Target: serine acetyltransferase from Betaproteobacteria (the sequence may be one domain of it): MDIIRLSSSALDQEGLRHPQWSKFFSPRFTPVLLVRLARYFYLHRWLRIFSPVLTWLNVVIFGIEVTTRCHIGGGLMLPHTVGTVIGSTKIGNNVTIFQGVTLGAKYADLTFDVSQRPTVGDDVMIGAGAKVLGGIHLGDSSTVAANSLVLDSLPDGSLAIGVPAKIKLKI
Starting binder, a 65-residue minibinder and the first baseline: SSEEEIDEMLEAMYKIFKKGVDKLLEIAKKIAKKHGLSTDIAEEIYEKALEAFKKALKDLRPDLQ

Structure prediction before any mutation:
């Protein structure tokens, strides 16, 4: 049977006709939807009490925790989610964050102190297992290598690599 | 064409969500009237949930390109 040809039968042939639908239910799409929805619930008075349910679902199903206090620009890419904690205050556009990444304060921060949390610019890539800690800024187009421990701000276009990370300027 | 497919899928997702919250609002109104309660809070939650879902889908759209 040609998957382009759709009948009006009771079968779920619509999904086969439009393979883009499987993309919407993939582990890559749904975690981002839950992140976006949880933040919008958080920002609306009557819905705020339900926002933790959405964050909890993201943790249980996909192993990713994202604070609703973080503004995230468009184009967020989460190729894999398991073990990632996003506790930053701002993430720009077109950022890619792999699995096992931590963005957060160096020490326990029960009050969510903005000055102790990272910010991320545009077009940043954060490799798997990287830890980005403290009130530091990852400049636009910077790269954090996998498993690196970043404790200092990155200039635009630089590479952070190692434990603790050393900053290398990319040209 | 692929942007039209994305928009079509996002619209379909919104329609599915809206059908679900329409039914929840209907149930909530029925319960409120049975107990002599106002429906104002249920209607506000309904409107804000739809608004939040629209905004979440709008913000998600760049993630799909």
């Amino acid at each position: 049977m040609d998957i382009i040809r759709l009948s009006s039968s009771a079968l779920d042939q619509e999904g086969l006709r439009h393979p883009q639908w499987s993309k919407f239910f993939s582990p890559r799409f749904t975690p981002v939807l839950l992140v976006r929805l949880a933040r919008y619930f958080y920002l609306h008075r009557w819905l705020r009490i339900f926002s933790p349910v959405l964050t909890w679902l993201n943790v249980v199903i996909f192993g990713i925790e994202v604070t609703t206090r973080c503004h995230i620009g468009g184009g967020l890419m989460l190729p894999h989610t398991v073990g990632t904690v996003i506790g930053s205050t701002k993430i720009g556009n077109n950022v890619t964050i792999f699995q096992g990444v931590t963005l957060g304060a160096k020490y326990a921060d029960l009050t969510f102190d903005v000055s102790q949390r990272p910010t991320v610019g545009d077009d940043v890539m954060i490799g798997a297992g990287a830890k980005v800690l403290g009130g530091i800024h990852l400049g636009d187009s910077s790269t954090v290598a996998a498993n690196s421990l970043v404790l200092d701000s990155l200039p635009d276009g630089s590479l952070a690599i190692g434990v603790p990370a050393k900053i290398k300027l990319k040209i | 064409s692929s942007e039209e497919e994305i928009d079509e899928m996002l619209e379909a997702m919104y329609k599915i969500f809206k059908k679900g919250v329409d039914k929840l609002l209907e149930i909530a109104k029925k319960i409120a009237k049975k107990h002599g309660l106002s429906t104002d809070i249920a209607e506000e939650i309904y409107e804000k949930a739809l608004e939040a879902f629209k905004k979440a889908l709008k913000d998600l759209r760049p993630d799909l390109q």
Every structure and every binding effect described here was computed from structural models; none was measured.

Variant 1: positions 48 and 53

This variant carried two mutations in helix 2 of the binder: arginine in place of Lys48 and glutamate in place of Phe53. In the baseline, Lys48 rested against the target's Leu47, and Phe53 lay against the target's Leu37.

Together, the mutations were predicted to render the binder less potent at binding the target, so the baseline stayed as it was.

The model found no reliable placement for this variant, so its new contacts cannot be described. One plausible reason is that glutamate put a negative charge where a greasy ring had met a greasy leucine, but the two mutations were not separated.

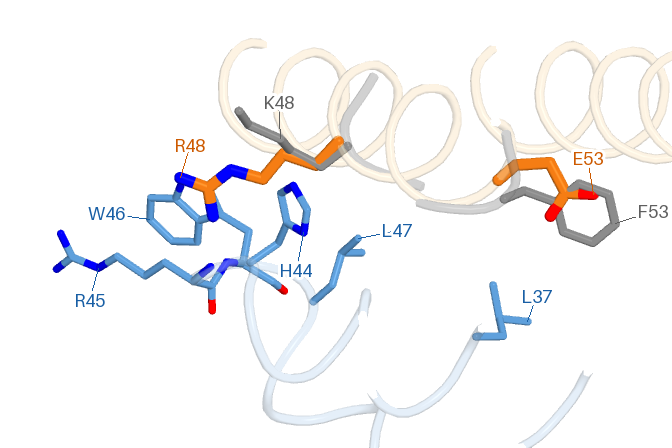
Arginine in place of Lys48 and glutamate in place of Phe53, with the variant laid onto the earlier design's pose; old side chains are gray, new ones orange, and the target's Leu37, His44, Arg45, Trp46 and Leu47 blue. Dashes in these pictures mark polar contacts in a single prediction; the description keeps to bonds found in a majority of the models.

Variant 2: positions 16 and 48

Here alanine took the place of Ile16 in helix 1, and glutamine took the place of Lys48 in helix 2. Ile16 had no lasting contact with the target, while Lys48 touched the target's Leu47.

Our model estimated that this pair of mutations boosted binding, and the variant became the new baseline.

Ala16 still met nothing on the target. Gln48 kept Leu47 and added the target's His44 and Trp46, with its side chain hydrogen-bonding to the backbone of Trp46. The binder's Ala56 lost its contact with the target's Tyr40. Glutamine's uncharged, polar end probably suits this mixed surface, though the pair was tested only together.

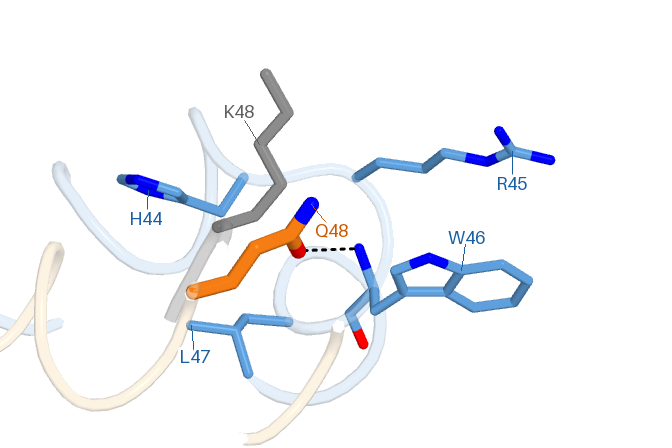
Glutamine in place of Lys48, beside the target's His44, Arg45, Trp46 and Leu47.

Variant 3: positions 1 and 59

The mutations were aspartate in place of Ser1, in the loop at the start of the chain, and glutamate in place of Asp59, in helix 2. Ser1 made no steady contact with the target. Asp59 lay against the target's Arg36 and Tyr40 and hydrogen-bonded to Tyr40.

This binder carrying both mutations was predicted to underperform the baseline in binding the target, and the baseline was kept.

Asp1 remained free of the target. Glu59 kept all of Asp59's contacts and even gained a salt bridge with Arg36. The contacts therefore do not explain the loss, a reminder that an extra modelled salt bridge does not guarantee better predicted binding.

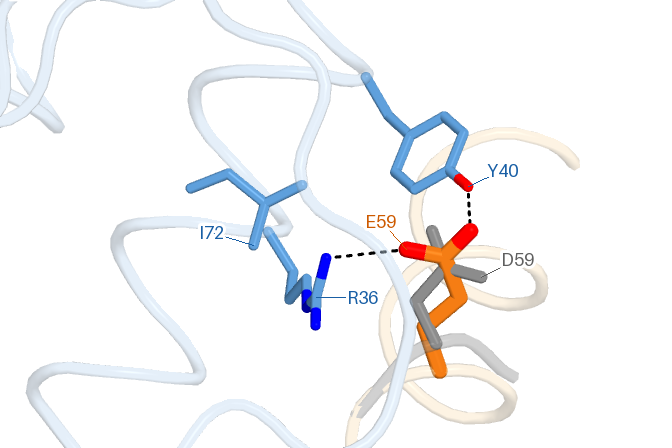
Glutamate in place of Asp59, beside the target's Arg36, Tyr40 and Ile72.

Variant 4: position 44

The single mutation was phenylalanine in place of Glu44, in helix 2. Glu44 lay against the target's Trp46 and also hydrogen-bonded to it.

Phenylalanine was predicted to render the binder far less potent at binding the target. The baseline did not change.

Phe44 still touched Trp46, but the binder shifted in its modelled pose. The binder's Ile41 and Ile45 came away from Trp46, and Gln48 lost the target's His44. A likely reason is that phenylalanine's side chain cannot hydrogen-bond as glutamate's does, so stacking nonpolar surface on the tryptophan was not a full substitute.

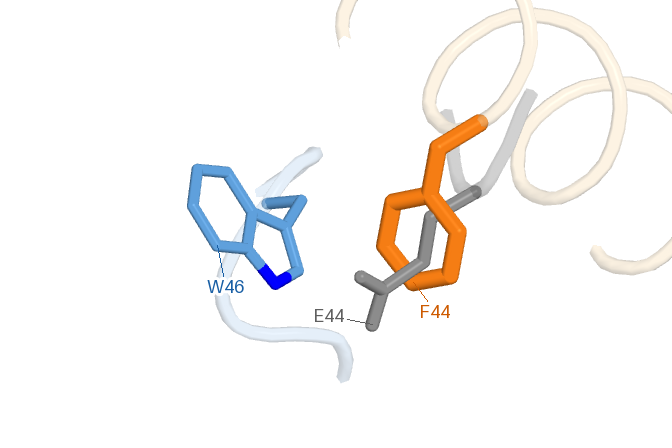
Phenylalanine in place of Glu44, beside the target's Trp46.

Variant 5: position 5

Tyrosine was placed at position 5, near the start of helix 1, in place of Glu5. The glutamate had been in contact with the target's Phe24.

Our model estimated that this mutation diminished binding, so the baseline was retained.

Tyr5 met the target's Gln20 instead of Phe24, and the binder's Met9 lost its contact with the target's Phe29. The larger side chain thus brought no net gain in contact, and the loss of the Phe24 contact may account for part of the decline.

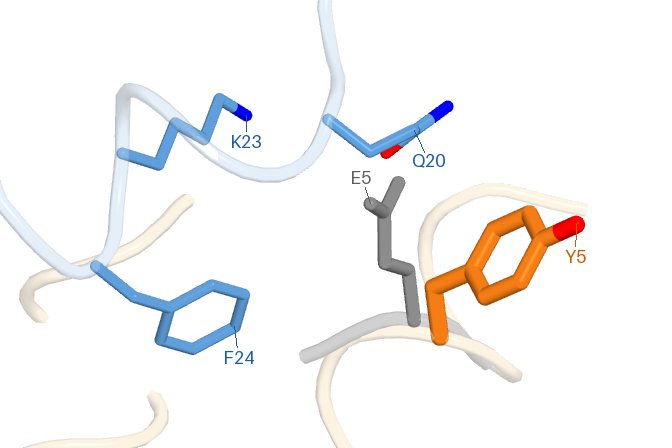
Tyrosine in place of Glu5, beside the target's Gln20, Lys23 and Phe24.

Variant 6: positions 2 and 55

Two mutations came together: asparagine in place of Ser2, at the start of helix 1, and methionine in place of Lys55, in helix 2. Ser2 had no steady partner on the target, whereas Lys55 lay against the target's Tyr40.

This binder carrying both mutations was predicted to outperform the baseline in binding the target, and it became the new baseline.

Asn2 still had no steady partner, and Met55 touched Tyr40 just as the lysine had. The contact list therefore says little about the gain. Methionine, being uncharged and nonpolar, may simply be a better match for an aromatic ring, but asparagine's share is unknown.

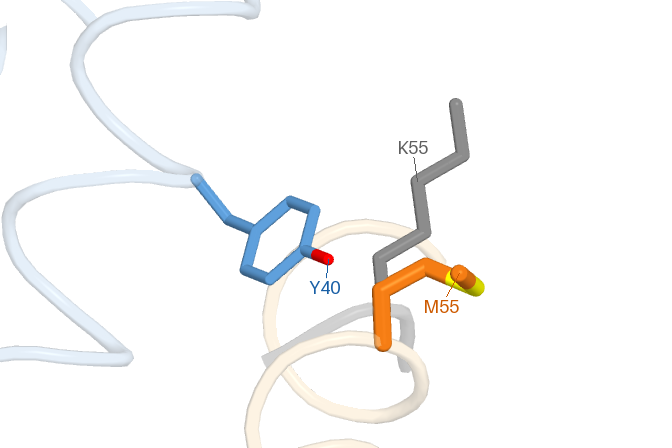
Methionine in place of Lys55, beside the target's Tyr40.

Variant 7: positions 10 and 56

This variant had lysine in place of Leu10, in helix 1, and glycine in place of Ala56, in helix 2. Leu10 did not hold any steady contact with the target. Ala56 sat against the target's Arg36 and Leu37.

The pair was predicted to render the binder far less potent at binding the target, and the baseline stood.

No trustworthy pose came out of the modelling, so there are no new contacts to compare. Glycine lacks alanine's methyl group and makes helices more flexible, which could have hurt. Lysine also put a charge where a nonpolar side chain had been, and nothing here separates the two effects.

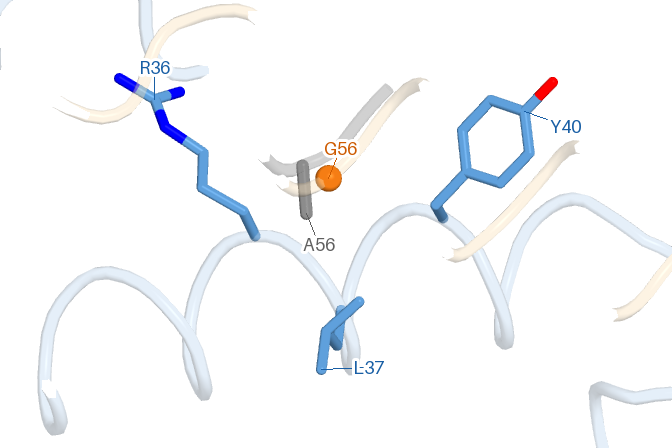
Glycine in place of Ala56, beside the target's Arg36, Leu37 and Tyr40.

Variant 8: positions 44 and 52

Both mutations fell in helix 2: glutamine in place of Glu44 and isoleucine in place of Ala52. In the current baseline, Glu44 formed a salt bridge with the target's Arg45 and both touched and hydrogen-bonded to the target's Trp46. Ala52 lay against the target's Tyr40, Phe41 and His44.

Our model estimated that these mutations together greatly diminished binding. The baseline was unchanged.

The modelled placement was too uncertain to read contacts from. Isoleucine is much bulkier than alanine and may not fit among three target side chains, but glutamine also gave up the negative charge facing Arg45, so the blame cannot be assigned.

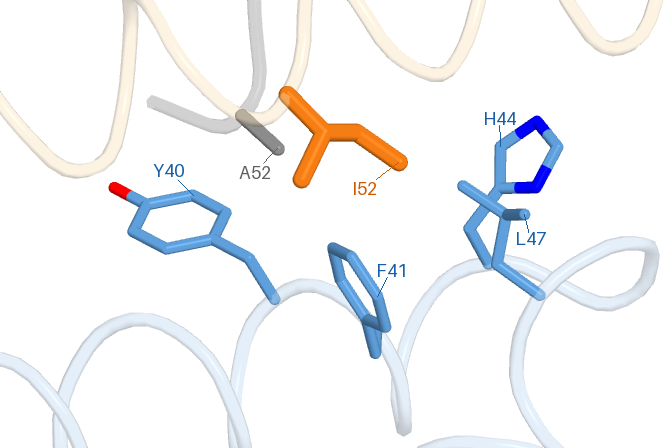
Isoleucine in place of Ala52, beside the target's Tyr40, Phe41, His44 and Leu47.

Variant 9: position 52

Glycine alone replaced Ala52, the helix 2 residue touching the target's Tyr40, Phe41 and His44.

This binder carrying glycine at position 52 was predicted to fall far short of the baseline in binding the target, which was therefore kept.

Again the model gave no dependable pose. Because this mutation stood alone, the effect belongs to position 52. Losing alanine's small nonpolar methyl group, along with some helix stability, is the likely cause.

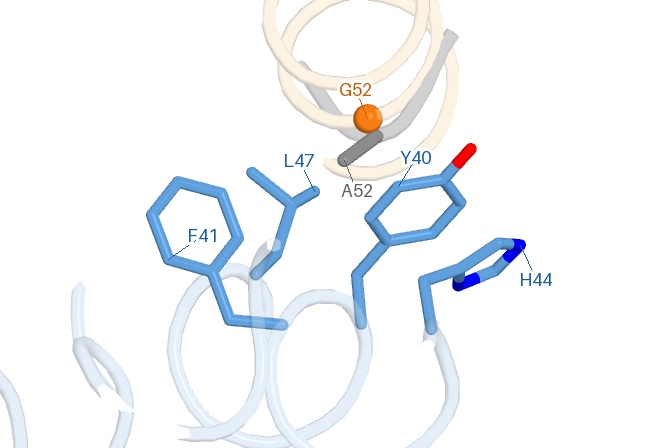
Glycine in place of Ala52, beside the target's Tyr40, Phe41, His44 and Leu47.

Variant 10: position 11

Isoleucine was tried in place of Glu11, in helix 1. The glutamate touched the target's Leu6.

The mutation was predicted to render the binder neither more nor less potent at binding the target, and the baseline was carried on unchanged.

Ile11 held no steady contact with the target. Since the Leu6 contact vanished without a predicted cost, it probably contributed little.

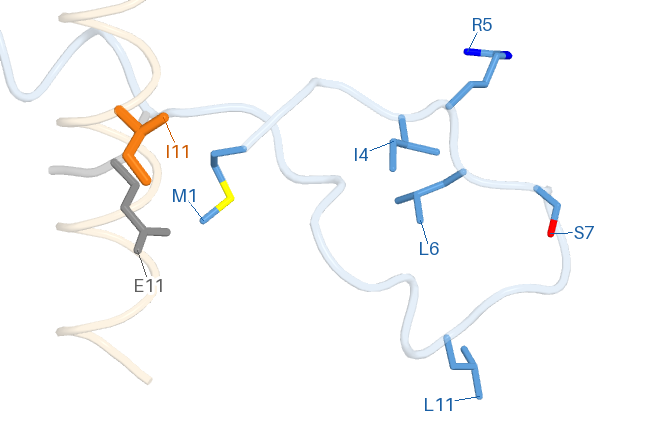
Isoleucine in place of Glu11, beside the target's Met1, Ile4, Arg5, Leu6, Ser7 and Leu11.

Variant 11: position 62

Lysine replaced Pro62, near the end of helix 2. The proline lay against the target's Gly74.

Our model estimated that this mutation boosted binding, and the variant became the new baseline.

Lys62 kept the contact with Gly74, while the binder's Asp59 gained a salt bridge with the target's Arg36. The direct contact at position 62 does not account for the gain. Lysine generally suits a helix better than proline does, which may have helped this end of the binder settle.

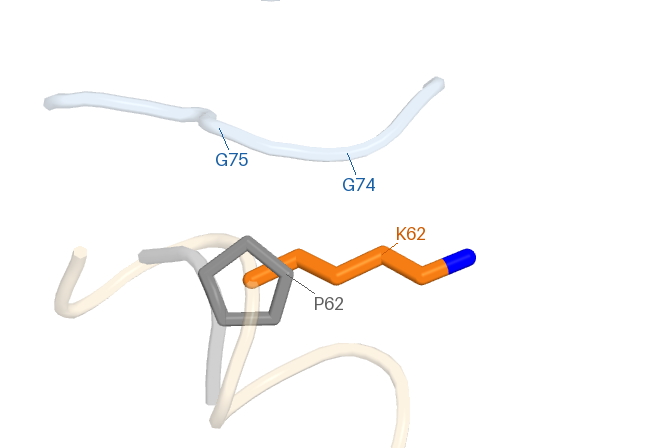
Lysine in place of Pro62, beside the target's Gly74 and Gly75, with the old binder laid onto the new pose.

Variant 12: positions 60 and 63

Two helix 2 residues changed: phenylalanine in place of Leu60 and tyrosine in place of Asp63. Leu60 sat among the target's Phe29, Val32 and Leu33. Asp63 touched the target's Val32, formed a salt bridge with Arg36, and hydrogen-bonded through its side chain to the backbone of Gly75 and Leu76.

This binder carrying both mutations was predicted to underperform the baseline by a wide margin in binding the target. The baseline remained.

The binder adopted a different modelled pose. Phe60 met the target's Leu16 and Phe29, and Tyr63 touched Arg28 and Met77, hydrogen-bonding to Arg28. Tyrosine has no negative charge to pair with Arg36, a probable contributor, although the change at position 60 came with it.

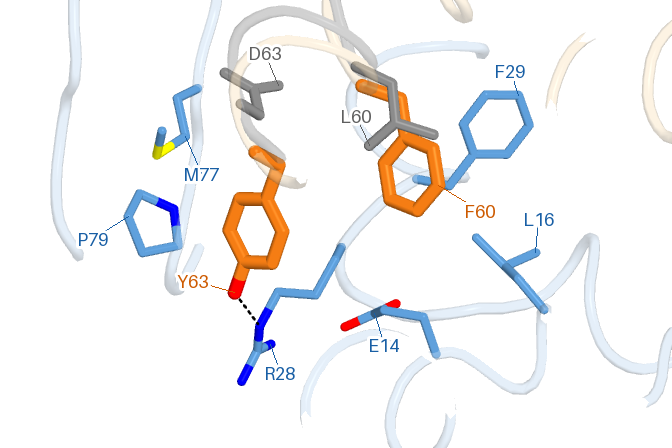
Phenylalanine in place of Leu60 and tyrosine in place of Asp63, beside the target's Glu14, Leu16, Arg28, Phe29, Met77 and Pro79, with the old binder laid onto the new pose.

Variant 13: positions 59 and 63

Tryptophan went in place of Asp59 and histidine in place of Asp63, both in helix 2. Each aspartate formed a salt bridge with the target's Arg36. Asp59 also touched and hydrogen-bonded to the target's Tyr40, while Asp63 touched Val32 and hydrogen-bonded to the backbone of Gly75 and Leu76.

The pair was predicted to render the binder far less potent at binding the target, leaving the baseline in place.

The model could not place this variant with confidence. Removing two negative charges that faced an arginine is a reasonable explanation, with each mutation's share unknown.

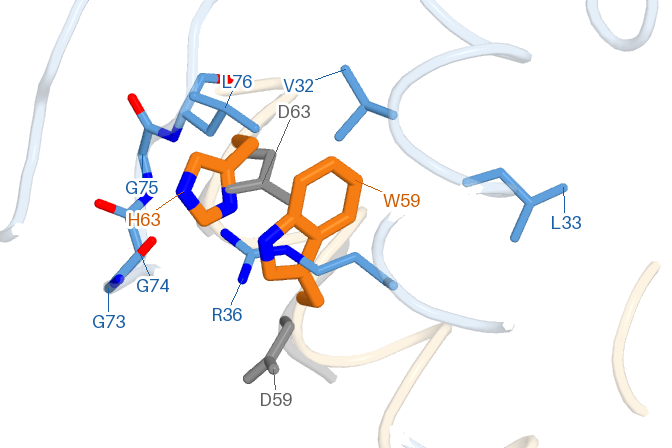
Tryptophan in place of Asp59 and histidine in place of Asp63, with the variant laid onto the earlier design's pose, near the target's Val32, Leu33, Arg36, Gly73, Gly74, Gly75 and Leu76.

Variant 14: positions 45 and 64

This variant had leucine in place of Ile45 and valine in place of Leu64, both in helix 2. Ile45 lay against the target's Trp46, and Leu64 against the target's Phe29.

Our model estimated that the two mutations greatly diminished binding, so the baseline held.

Leu45 kept Trp46 and added the target's Leu47; Val64 kept Phe29. Nothing in these contacts explains so large a drop. Valine's smaller side chain may have filled the space near Phe29 less well, but that is only a guess.

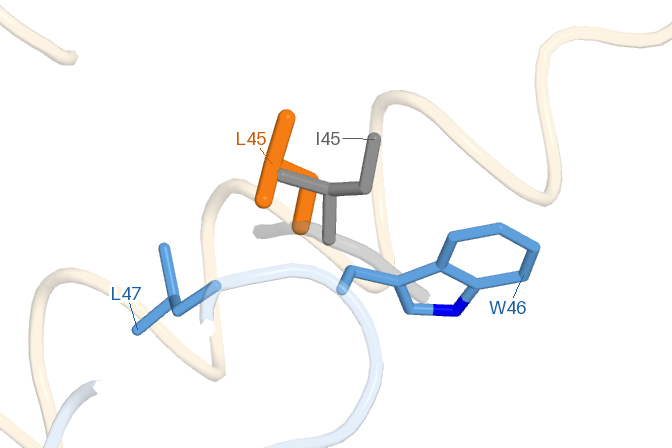
Leucine in place of Ile45, beside the target's Trp46 and Leu47.

Variant 15: position 60

Tryptophan alone replaced Leu60, the helix 2 residue nestled against the target's Phe29, Val32 and Leu33.

This binder carrying tryptophan at position 60 was predicted to outperform the baseline in binding the target, and it became the new baseline.

Trp60 kept all three contacts, added the target's Phe24 and Phe25, and hydrogen-bonded through its side chain to the backbone of Phe29. Around it, the binder's Met9 and Met13 gained Phe25 but lost Phe29, Met13 also lost Leu33, and Leu64 gained Phe24. Tryptophan's large aromatic surface probably suits this nonpolar patch.

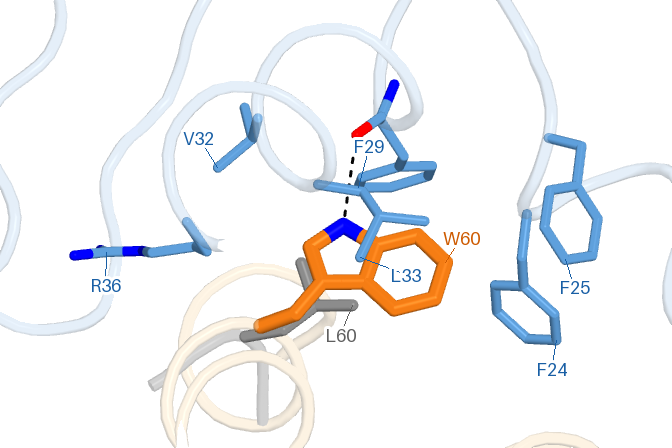
Tryptophan in place of Leu60, beside the target's Phe24, Phe25, Phe29, Val32, Leu33 and Arg36.

Variant 16: position 5

Phenylalanine was tried in place of Glu5, in helix 1. In the current baseline, Glu5 touched the target's Gln20, Trp21 and Phe24 and formed a salt bridge with Lys23.

The mutation was predicted to render the binder less potent at binding the target, and the baseline was not replaced.

Phe5 kept Gln20 and Trp21 only. The binder's Met9 lost Trp21 and Phe25, and Ala12 lost Trp21. In partial exchange, Leu10 and Met13 gained Phe24, and the backbone of Leu64 hydrogen-bonded to Lys23. The loss of the charge pairing with Lys23 likely mattered.

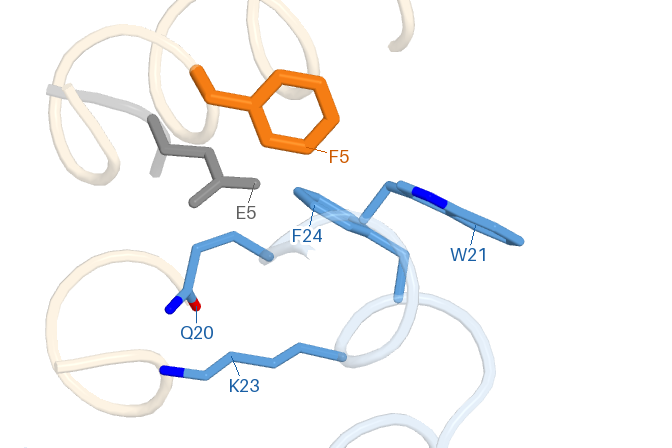
Phenylalanine in place of Glu5, beside the target's Gln20, Trp21, Lys23 and Phe24.

Variant 17: position 45

Valine took the place of Ile45, the helix 2 residue touching the target's Trp46.

Our model estimated that this mutation did not change binding, and the baseline stayed.

Val45 kept the contact with Trp46. The two side chains are both nonpolar and branched, differing by one carbon, which fits the lack of effect.

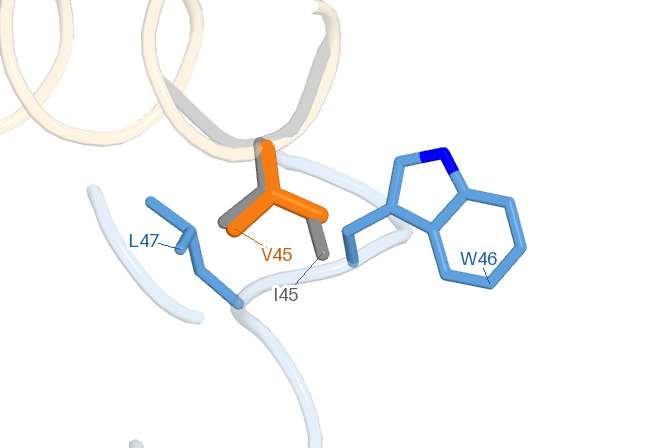
Valine in place of Ile45, beside the target's Trp46 and Leu47.

Variant 18: positions 41 and 45

The mutations were threonine in place of Ile41 and leucine in place of Ile45, both in helix 2. Both isoleucines lay against the target's Trp46.

This binder carrying the pair was predicted to match the baseline in binding the target, so the baseline was left unchanged.

Thr41 and Leu45 both kept Trp46, Leu45 added the target's Leu47, and the binder's Glu8 gained contact with the target's Trp21. Keeping the Trp46 contacts probably explains the even result.

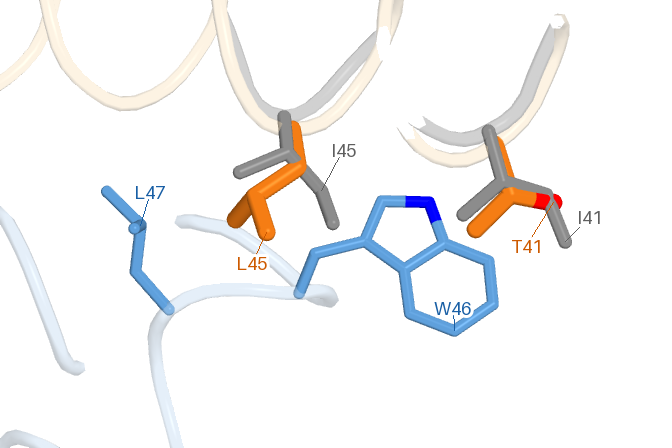
Threonine in place of Ile41 and leucine in place of Ile45, beside the target's Trp46 and Leu47.

The best design and what the target wants

The best design was variant 15, predicted to bind far better than the starting binder. It carries Asn2, Ala16, Gln48, Met55, Trp60 and Lys62: SNEEEIDEMLEAMYKAFKKGVDKLLEIAKKIAKKHGLSTDIAEEIYEQALEAFKMALKDWRKDLQ

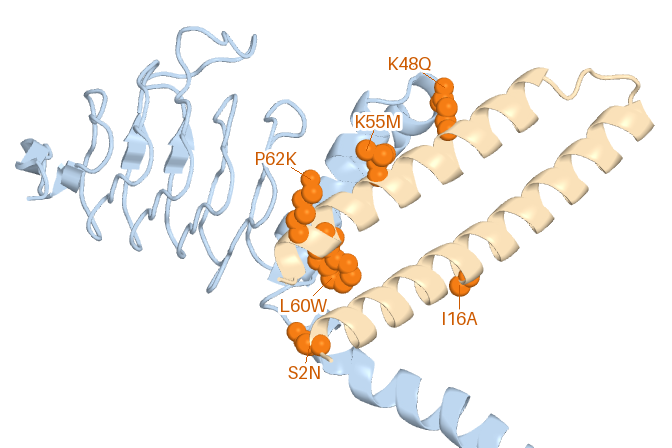
The whole final complex, with the target in pale blue, the binder in pale orange, and the side chains that differ from the start shown as orange spheres.

The predictions favor a large aromatic side chain at position 60, where tryptophan covers the target's nonpolar patch of Phe24, Phe25, Phe29, Val32 and Leu33. Phenylalanine there was tried only alongside the loss of Asp63, so it remains unjudged.

They also favor acids facing the target's basic and polar groups. Glu5 is best kept, since both aromatic replacements were predicted to weaken binding. Glu44 should stay near Trp46 and Arg45: phenylalanine alone was costly, and glutamine failed in company with another mutation. Asp59 and Asp63 appear to work as a pair around Arg36 and Tyr40, though every change to them came with a second mutation.

Position 52 calls for alanine. Glycine alone was predicted to be very harmful, and isoleucine did badly in a double mutant. Position 56 probably also needs alanine, with less certainty.

Glutamine at position 48 and methionine at position 55 came with predicted gains, each alongside a mutation away from the interface. Lysine at position 62 earned its gain alone. Positions 41 and 45 need only keep touching Trp46, and position 11 looks free to vary.

What to avoid, on these predictions, is trading a charged or hydrogen-bonding partner for bulk, disturbing the small alanines of helix 2, or trusting an added contact by itself: glutamate at position 59 gained a salt bridge in a variant that was still predicted to bind less well.